# Side-chain substitutions in a minibinder against a RidA family protein

The surface that this binder covers is rich in charged side chains and spans helix, strand and loop. It belongs to a RidA family protein from Clostridia, and the sequence shown may be one domain of that protein.

Target: MEIQRFDKRPGCSRVVIHNHVAYFTGHVAAGKQPTLREQGEAVLKRYDELFERFGLKKENILYSNAYVQDISKYKEEFEPIFNEWCGTENAPAGVTVQALCADPDYLLELALIVATD

Starting minibinder, 93 residues: GKKDVEKLVEEAIKAVKEEGSVLVTFETKEQALAFLRALKEKSAKVKNFDEAKVDFEKKDQSFYVEPKKGEPMSAYVMLKDGKPAVVLSSLVS

Predicted complex (target, then binder):
Amino acid sequence: MEIQRFDKRPGCSRVVIHNHVAYFTGHVAAGKQPTLREQGEAVLKRYDELFERFGLKKENILYSNAYVQDISKYKEEFEPIFNEWCGTENAPAGVTVQALCADPDYLLELALIVATD
Amino acid sequence: GKKDVEKLVEEAIKAVKEEGSVLVTFETKEQALAFLRALKEKSAKVKNFDEAKVDFEKKDQSFYVEPKKGEPMSAYVMLKDGKPAVVLSSLVS
Repeated sequence: MEIQRFDKRPGCSRVVIHNHVAYFTGHVAAGKQPTLREQGEAVLKRYDELFERFGLKKENILYSNAYVQDISKYKEEFEPIFNEWCGTENAPAGVTVQALCADPDYLLELALIVATD
Repeated sequence: GKKDVEKLVEEAIKAVKEEGSVLVTFETKEQALAFLRALKEKSAKVKNFDEAKVDFEKKDQSFYVEPKKGEPMSAYVMLKDGKPAVVLSSLVS
């Protein structure tokens, strides 16, 4: 099956689709809101737009990679909105770790792997 | 006029930096195409834009835009409630 790449820039594609799986680049909150919760909401809104565009379903998320600047805030500020957003019946596999993003004003970077059907 | 569409383009580029993406609706496809032409004129680099191939019913294809001032972004078109629209989305990750 052919590899499809969308929204390419030099050195990176926003999403690569192959064998019924979409691999998203990490997304950050463009507005750099002051809290993890607000940046989390902004990142999830970006994914809502992308899911609509590519016809993806939240129940088909396979894996999430979450990189959080301050892991001590994850359980209170991001985990609840992520669980509500994707729903708990079909929760993805995933990992959440503490990391500095390329720009330290980003408190969260989220990369998803999603089945297309 | 031309200055009106240029101002709209500048506002949209700013909105991409502040919000990550922006959707702009138009009354006609020609107005949306005029917006895309103005965006191209305000950009240092544009890849894969072919006005003759723009299809407002296909939103999985996009073109790459590096504004002279602003973030690199993707641009694609769609119909929003039956009206032509342009979506700009930041490629900063």

On the target, Phe6 and Arg14 lie in strands, Asp7, Arg9 and Pro10 in the loop between them, and Arg46, Glu49 and Arg53 in a helix. The binder meets them with its own strands and loops. All structures and outcomes here are predictions from a structural model, plausible but untested by experiment.

Each variant carries one substitution in the binder and is compared with its parent, the best design up to that point.

## 1. S89E

S89E gives a far poorer predicted binder. In the parent, Ser89 lies in the fifth strand and hydrogen-bonds to the target's Arg14 through both backbone and side chain. Glutamate might seem a natural partner for arginine, but the variant cannot be placed reliably on the target, so its contacts are unknown. The longer, charged side chain may not fit here. The starting design remains the parent.

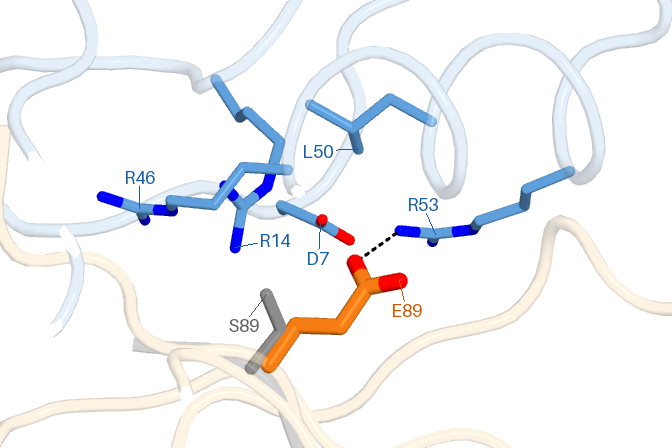
S89E near the target's Asp7, Arg14, Arg46 and Arg53, with the old side chain in gray, the new one in orange and target residues in blue. Each close-up shows one of several predicted models, with close polar atoms joined by dashes; the text counts only contacts that most of the models share.

## 2. S74Y

With S74Y, the variant is a poorer predicted binder and is set aside. Ser74, in the fourth strand, sits against the target's Asp7 and hydrogen-bonds to it. Tyrosine bonds instead to the backbone of the target's Lys8. Binder residues elsewhere gain contact with the target's Glu52 and Phe54, but the backbone bond from binder Ser89 to target Arg14 disappears. The ring probably carries its hydroxyl too far out to serve Asp7.

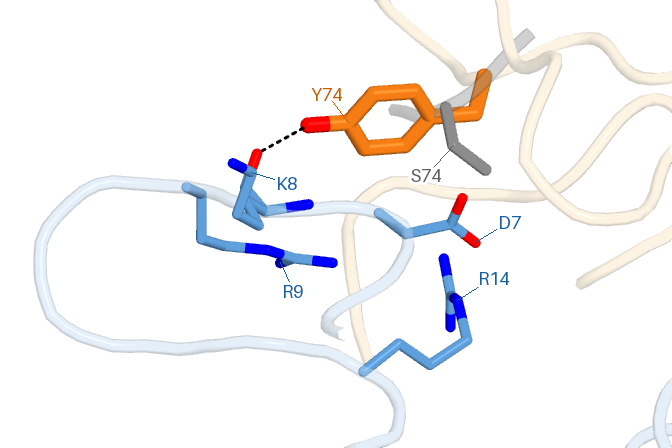
S74Y with the target's Asp7, Lys8, Arg9 and Arg14.

## 3. L91V

L91V also yields a poorer predicted binder. Leu91, in the binder's terminal loop, rests against the target's Asp7, Arg9 and Arg14, and its backbone hydrogen-bonds to Arg9. Valine keeps only the Arg9 contacts. Charged residues have nonpolar stems that a hydrophobic neighbour can cover, and valine seems too short to reach them all. The parent keeps leucine.

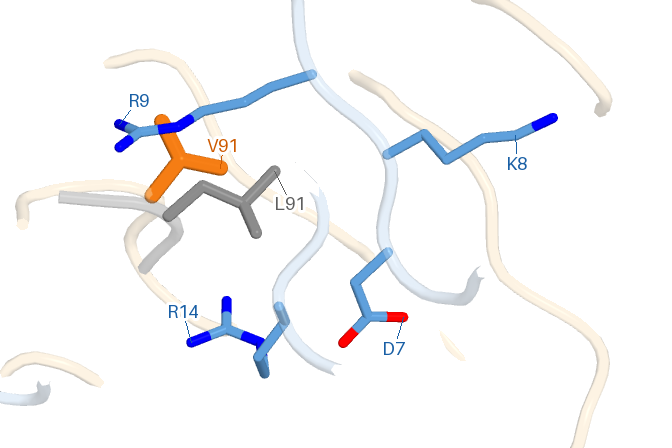
L91V beside the target's Asp7, Arg9 and Arg14.

## 4. S89Y

The S89Y variant is a much poorer predicted binder and is discarded. As with glutamate, no dependable arrangement of the complex emerges to compare with serine's hydrogen bonds to the target's Arg14. Tyrosine retains a hydroxyl and has no charge, which suggests that bulk alone can disrupt this position.

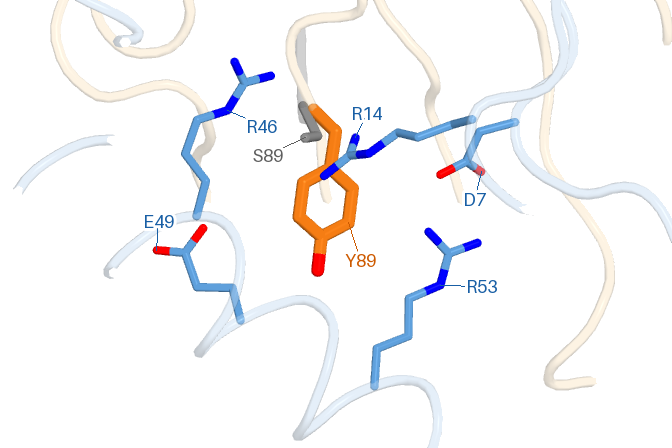
S89Y among the target's Asp7, Arg14, Arg46, Glu49 and Arg53.

## 5. L91I

L91I produces a poorer predicted binder, so leucine stays. Like valine, isoleucine holds the target's Arg9 but lets go of Asp7 and Arg14. Binder Val92 gains contact with target Tyr106, while binder Ser89 loses its backbone bond to Arg14. Isoleucine is as large as leucine, so shape probably matters: both replacements branch next to the backbone, whereas leucine branches one carbon farther out.

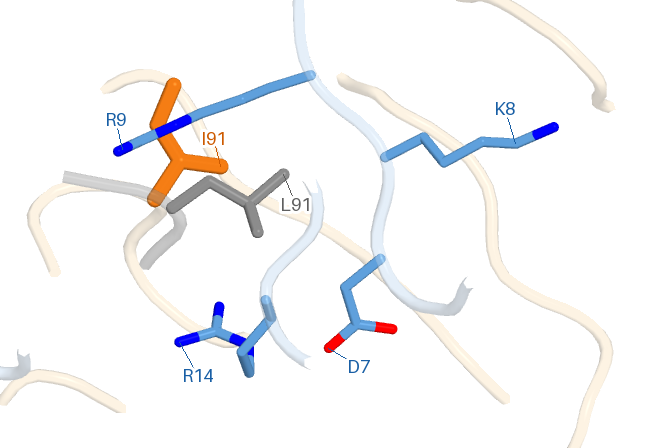
L91I with the target's Asp7, Lys8, Arg9 and Arg14.

## 6. Y76V

A poorer predicted binder results from Y76V, and the parent is retained. Tyr76, in the fourth strand, lies against the target's Arg53, while valine only grazes Arg53 and Asp7. Hydrogen bonds from binder Ser62 to target Asp7 and from the binder's Ser89 backbone to target Arg14 also vanish. An aromatic ring offers arginine a broad, flat surface that valine probably cannot replace.

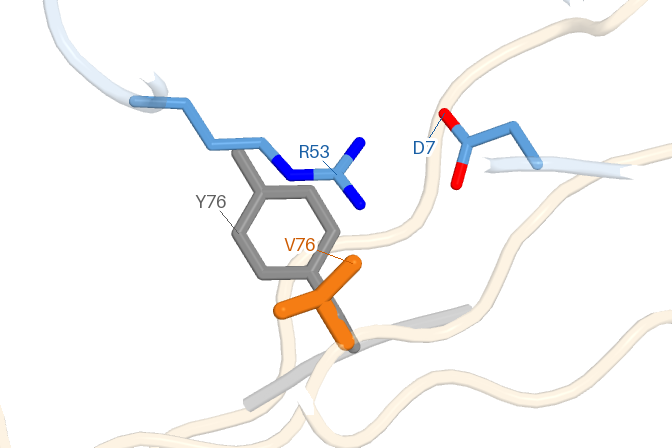
Y76V near the target's Asp7 and Arg53.

## 7. M78R

M78R makes a better predicted binder. Met78, farther along the fourth strand, has no lasting contact with the target. Arginine forms a salt bridge, a pairing of opposite charges, with Glu52 on the target helix. This appears to outweigh the loss of packing between binder Lys59 and target Arg53. A previously idle position now contributes, and the variant becomes the parent.

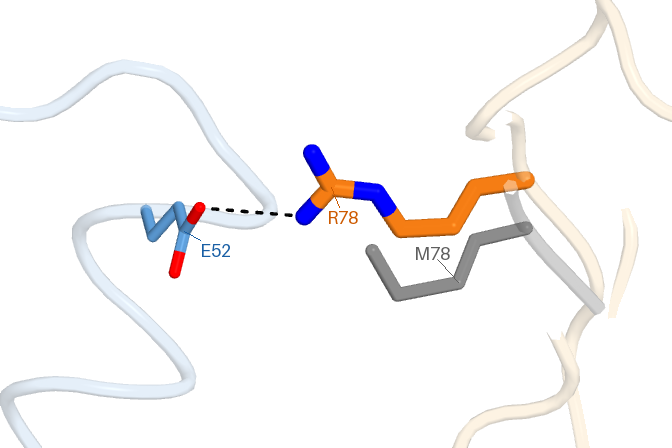
M78R and the target's Glu52.

## 8. S89E with Arg78 present

On the new parent, S89E gives a poorer predicted binder and is not kept. Serine here hydrogen-bonds to the target's Arg14 and Glu49. Glutamate now has a defined position and forms salt bridges with the target's Arg14 and Arg46, but gives up the Glu49 bond. Further salt bridges appear elsewhere, while binder Leu91 loses contact with target Asp7. Added charge pairs need not help, perhaps because they fail to repay the cost of stripping water from a carboxylate.

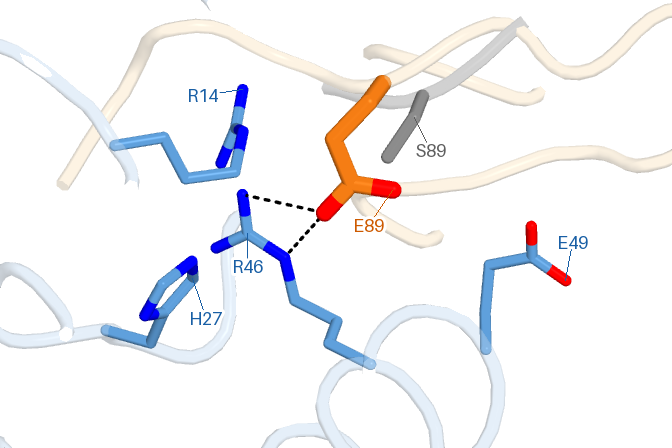
S89E with the target's Arg14, His27, Arg46 and Glu49.

## 9. F63Y

F63Y leaves predicted binding about the same. Neither phenylalanine nor tyrosine at this third-strand position touches the target consistently, so the added hydroxyl has no partner there. A new backbone hydrogen bond between binder Lys17 and target Gly31 brings no evident benefit. The M78R design remains the parent.

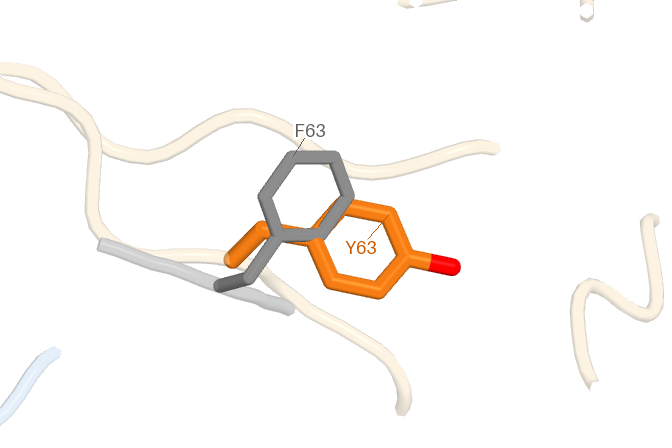
F63Y, with no target residue close enough to be drawn.

## 10. D60L

The D60L variant is a far better predicted binder. Asp60, in a binder loop, touches only the target's Phe6. Leucine nestles against the target's Phe6, Arg53 and Phe54, and its backbone hydrogen-bonds to Arg53. The adjacent binder residue, Lys59, gains a salt bridge to target Glu52, along with packing and a backbone bond to Arg53.

Two phenyl rings and an arginine stem form a nonpolar patch, which probably suits leucine much better than a carboxylate. Filling it may also seat the whole loop. The parent now carries both M78R and D60L.

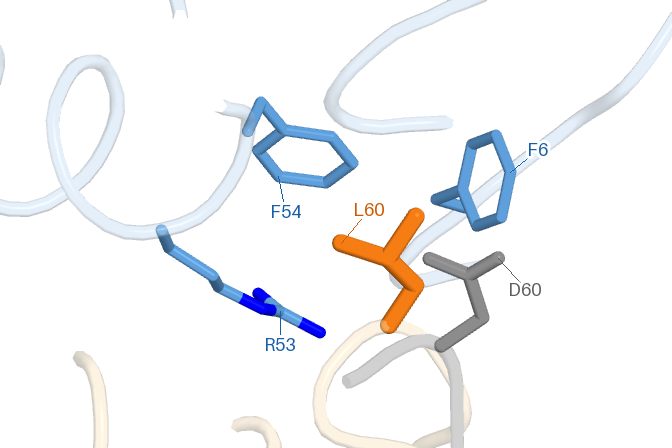
D60L beside the target's Phe6, Arg53 and Phe54.

## 11. Y64W

Y64W yields a poorer predicted binder. Tyr64, in the third strand, covers the target's Arg9 and Pro10, whereas tryptophan contacts only Pro10. Among other shifts, binder Lys59 loses its salt bridge to target Glu52, and binder Leu91 leaves target Arg14. The larger ring system seems to match this target loop less well, and tyrosine is retained.

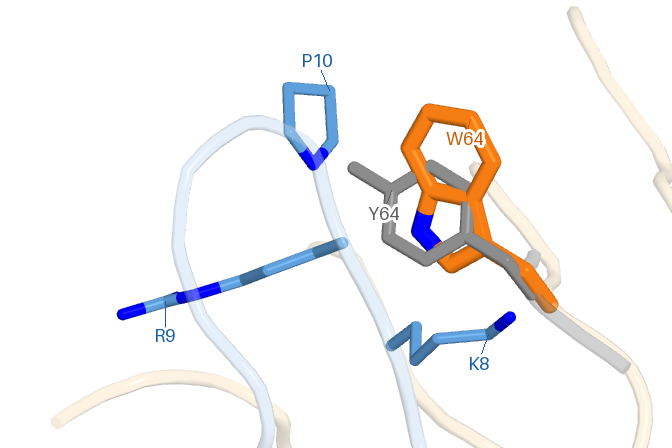
Y64W with the target's Lys8, Arg9 and Pro10.

## 12. L60F

With L60F, the design is a poorer predicted binder. Phenylalanine still meets the target's Phe6 and Phe54 but lacks leucine's packing and backbone bond with Arg53. Binder Lys59 also loses its Glu52 salt bridge and its packing against Arg53. Hydrophobicity is apparently not enough, and a rigid ring may keep the loop from settling against the target helix. Leucine stays in the parent.

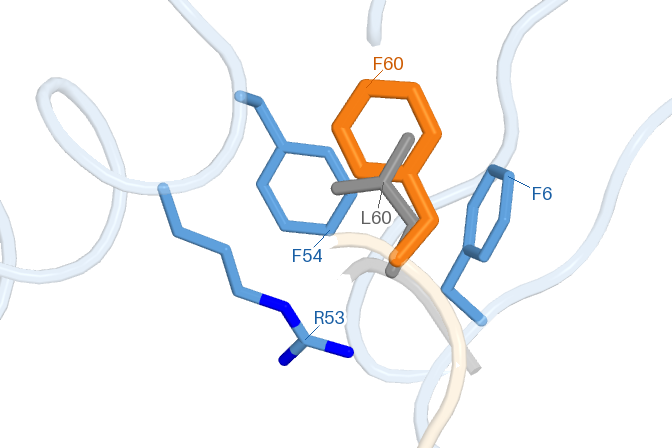
L60F among the target's Phe6, Arg53 and Phe54.

## 13. S90D

S90D is neither a better nor a poorer predicted binder than the parent. The backbone of Ser90, in the fifth strand, hydrogen-bonds to the target's Arg14 and Arg46. Aspartate keeps the Arg14 bond and engages Arg46 through a salt bridge instead. Elsewhere, binder Glu19 loses its salt bridge to target Lys45, and binder Ser74 and Tyr76 lose hydrogen bonds to target Asp7 and Glu49, respectively. Gains and losses may cancel, and the substitution is not carried forward.

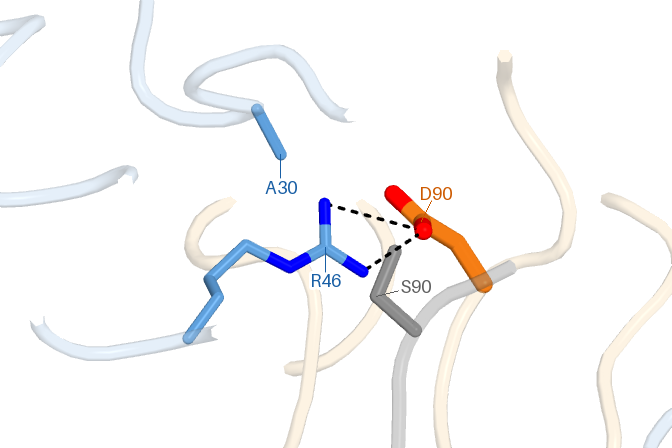
S90D near the target's Ala30 and Arg46.

## 14. V92A

Predicted binding is essentially unchanged by V92A. Val92, in the terminal loop, hydrogen-bonds to the target's Arg46 through its backbone. Alanine lacks that bond and only brushes the target's Arg9 and Val28. This suggests that neither the valine side chain nor its backbone bond is essential. The parent stays as it is.

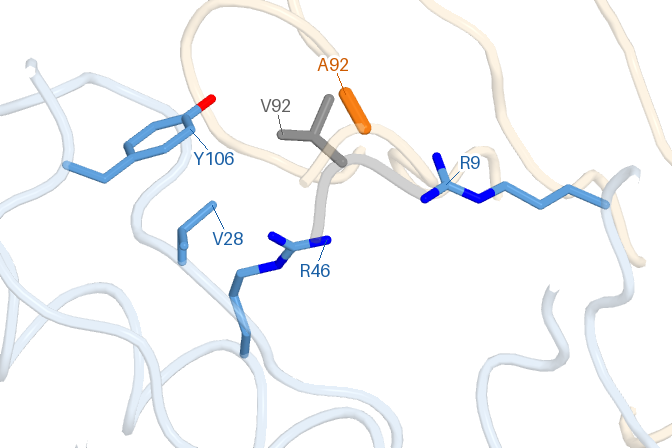
V92A with the target's Arg9, Val28, Arg46 and Tyr106.

## 15. S89T

S89T gives a predicted binder on a par with the parent. Threonine keeps the side-chain hydrogen bond to the target's Arg14, though not serine's backbone bond to it or the bond to Glu49. Binder Ser74 and Ser90 also lose bonds to Arg14. Tolerance of these losses suggests that a small, neutral hydroxyl side chain matters more than the exact network. With no gain, serine is retained.

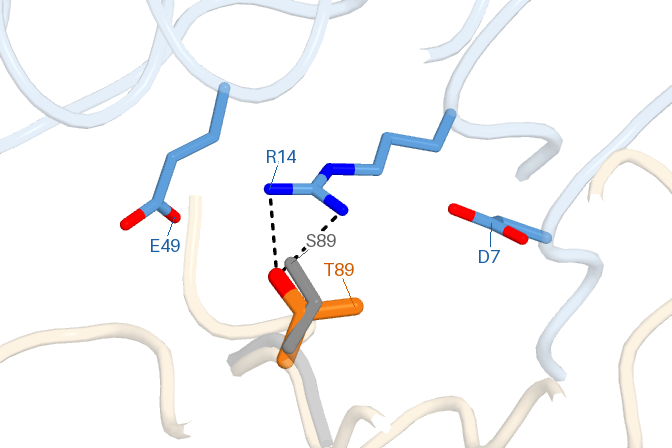
S89T beside the target's Asp7, Arg14 and Glu49.

## 16. V92E

The V92E variant is a poorer predicted binder and is dropped. Glutamate preserves valine's backbone bond to the target's Arg46 but forms no salt bridge. Binder Ser74 and Leu91 lose contacts with target Arg14, and binder Ser89 loses its bond to target Glu49. Since alanine is tolerated, the likely problem is the added length or unpaired charge rather than the absence of valine.

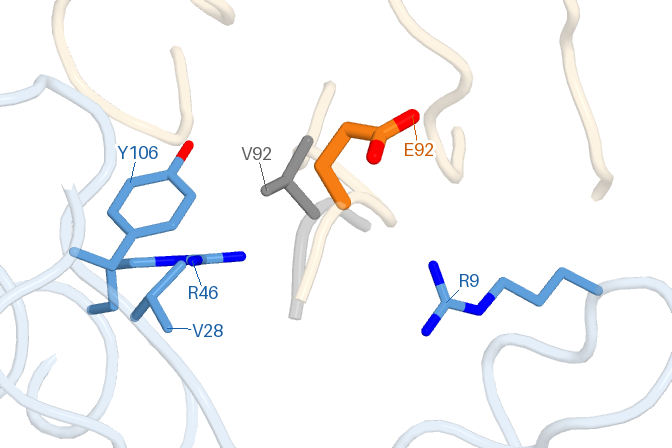
V92E near the target's Arg9, Val28, Arg46 and Tyr106.

## 17. S89D

S89D makes a poorer predicted binder. Aspartate keeps serine's backbone bond to the target's Arg14 and forms salt bridges with Arg14 and Arg46. However, it loses the Glu49 bond and brings its negative charge close to the target's Asp7. Binder Tyr64 also comes away from target Arg9 and Pro10.

Even a short acid is thus disfavored. With acidic as well as basic target residues nearby, a hydroxyl that can both donate and accept hydrogen bonds is probably the better match. The parent is unchanged.

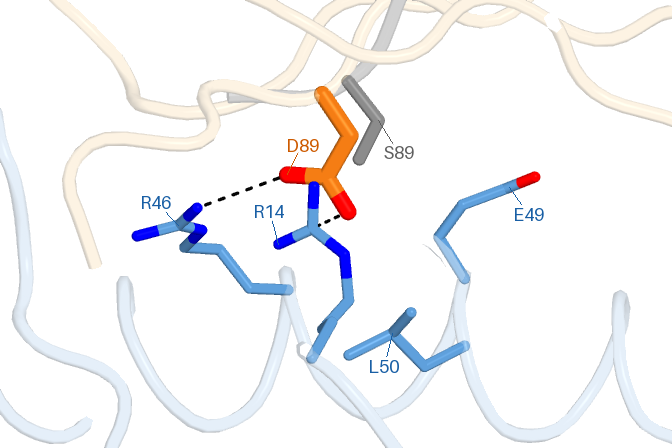
S89D among the target's Arg14, Arg46, Glu49 and Leu50.

## 18. V87Q

V87Q results in a far poorer predicted binder and is not adopted. At this fifth-strand position, valine and glutamine alike make only glancing contact with the target's Glu49, so local contacts do not explain the drop. Farther away, binder Lys59 loses its hold on the target's Glu52 and Arg53. Valine favors strand structure and may support the sheet that positions the contact residues.

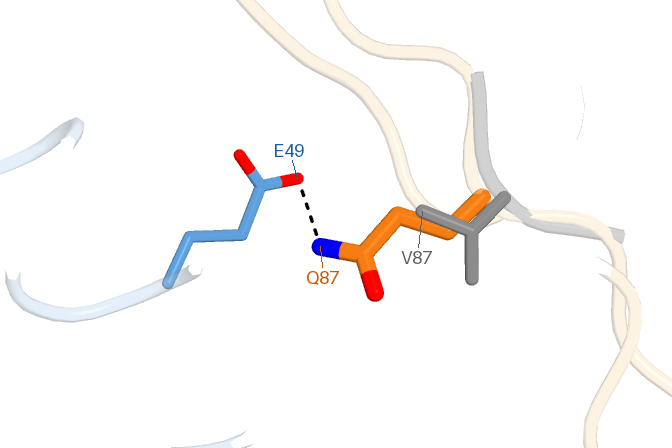
V87Q and the target's Glu49.

## What this target wants from a binder

The best design combines M78R and D60L. It is a far better predicted binder than the starting design, and its interface is modelled with confidence.

Final sequence: GKKDVEKLVEEAIKAVKEEGSVLVTFETKEQALAFLRALKEKSAKVKNFDEAKVDFEKKLQSFYVEPKKGEPMSAYVRLKDGKPAVVLSSLVS

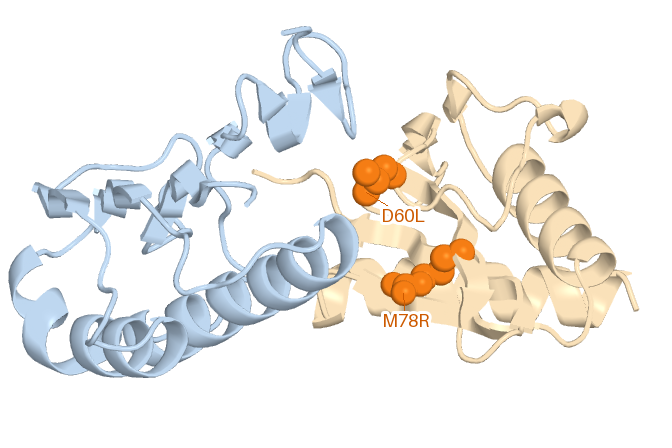
The whole final complex, with the target in pale blue, the binder in pale orange and the side chains that differ from the start as orange spheres.

At the target helix, the predictions favor leucine over aspartate or phenylalanine at binder position 60, where it covers the target's Phe6, Arg53 and Phe54. They also favor arginine at binder position 78, which joins binder Lys59 in pairing with target Glu52, and tyrosine at position 76 against target Arg53.

Around the target's Asp7, Arg9, Pro10 and Arg14, they favor close matching of size and shape. The binder is best served by serine at 74, serine or threonine at 89, tyrosine at 64 and leucine at 91. Binder positions 63, 90 and 92 allow some latitude, accepting tyrosine, aspartate and alanine, respectively, without improvement.

The predictions argue against bulky rings at binder positions 74 and 89, tryptophan at 64, and valine or isoleucine at 91. Glutamine in place of Val87 is strongly disfavored, although that position hardly meets the target. Acids at 89 and glutamate at 92 are also best avoided despite the target arginines nearby. The added charge that the predictions reward lies at a previously unused position within reach of an oppositely charged partner.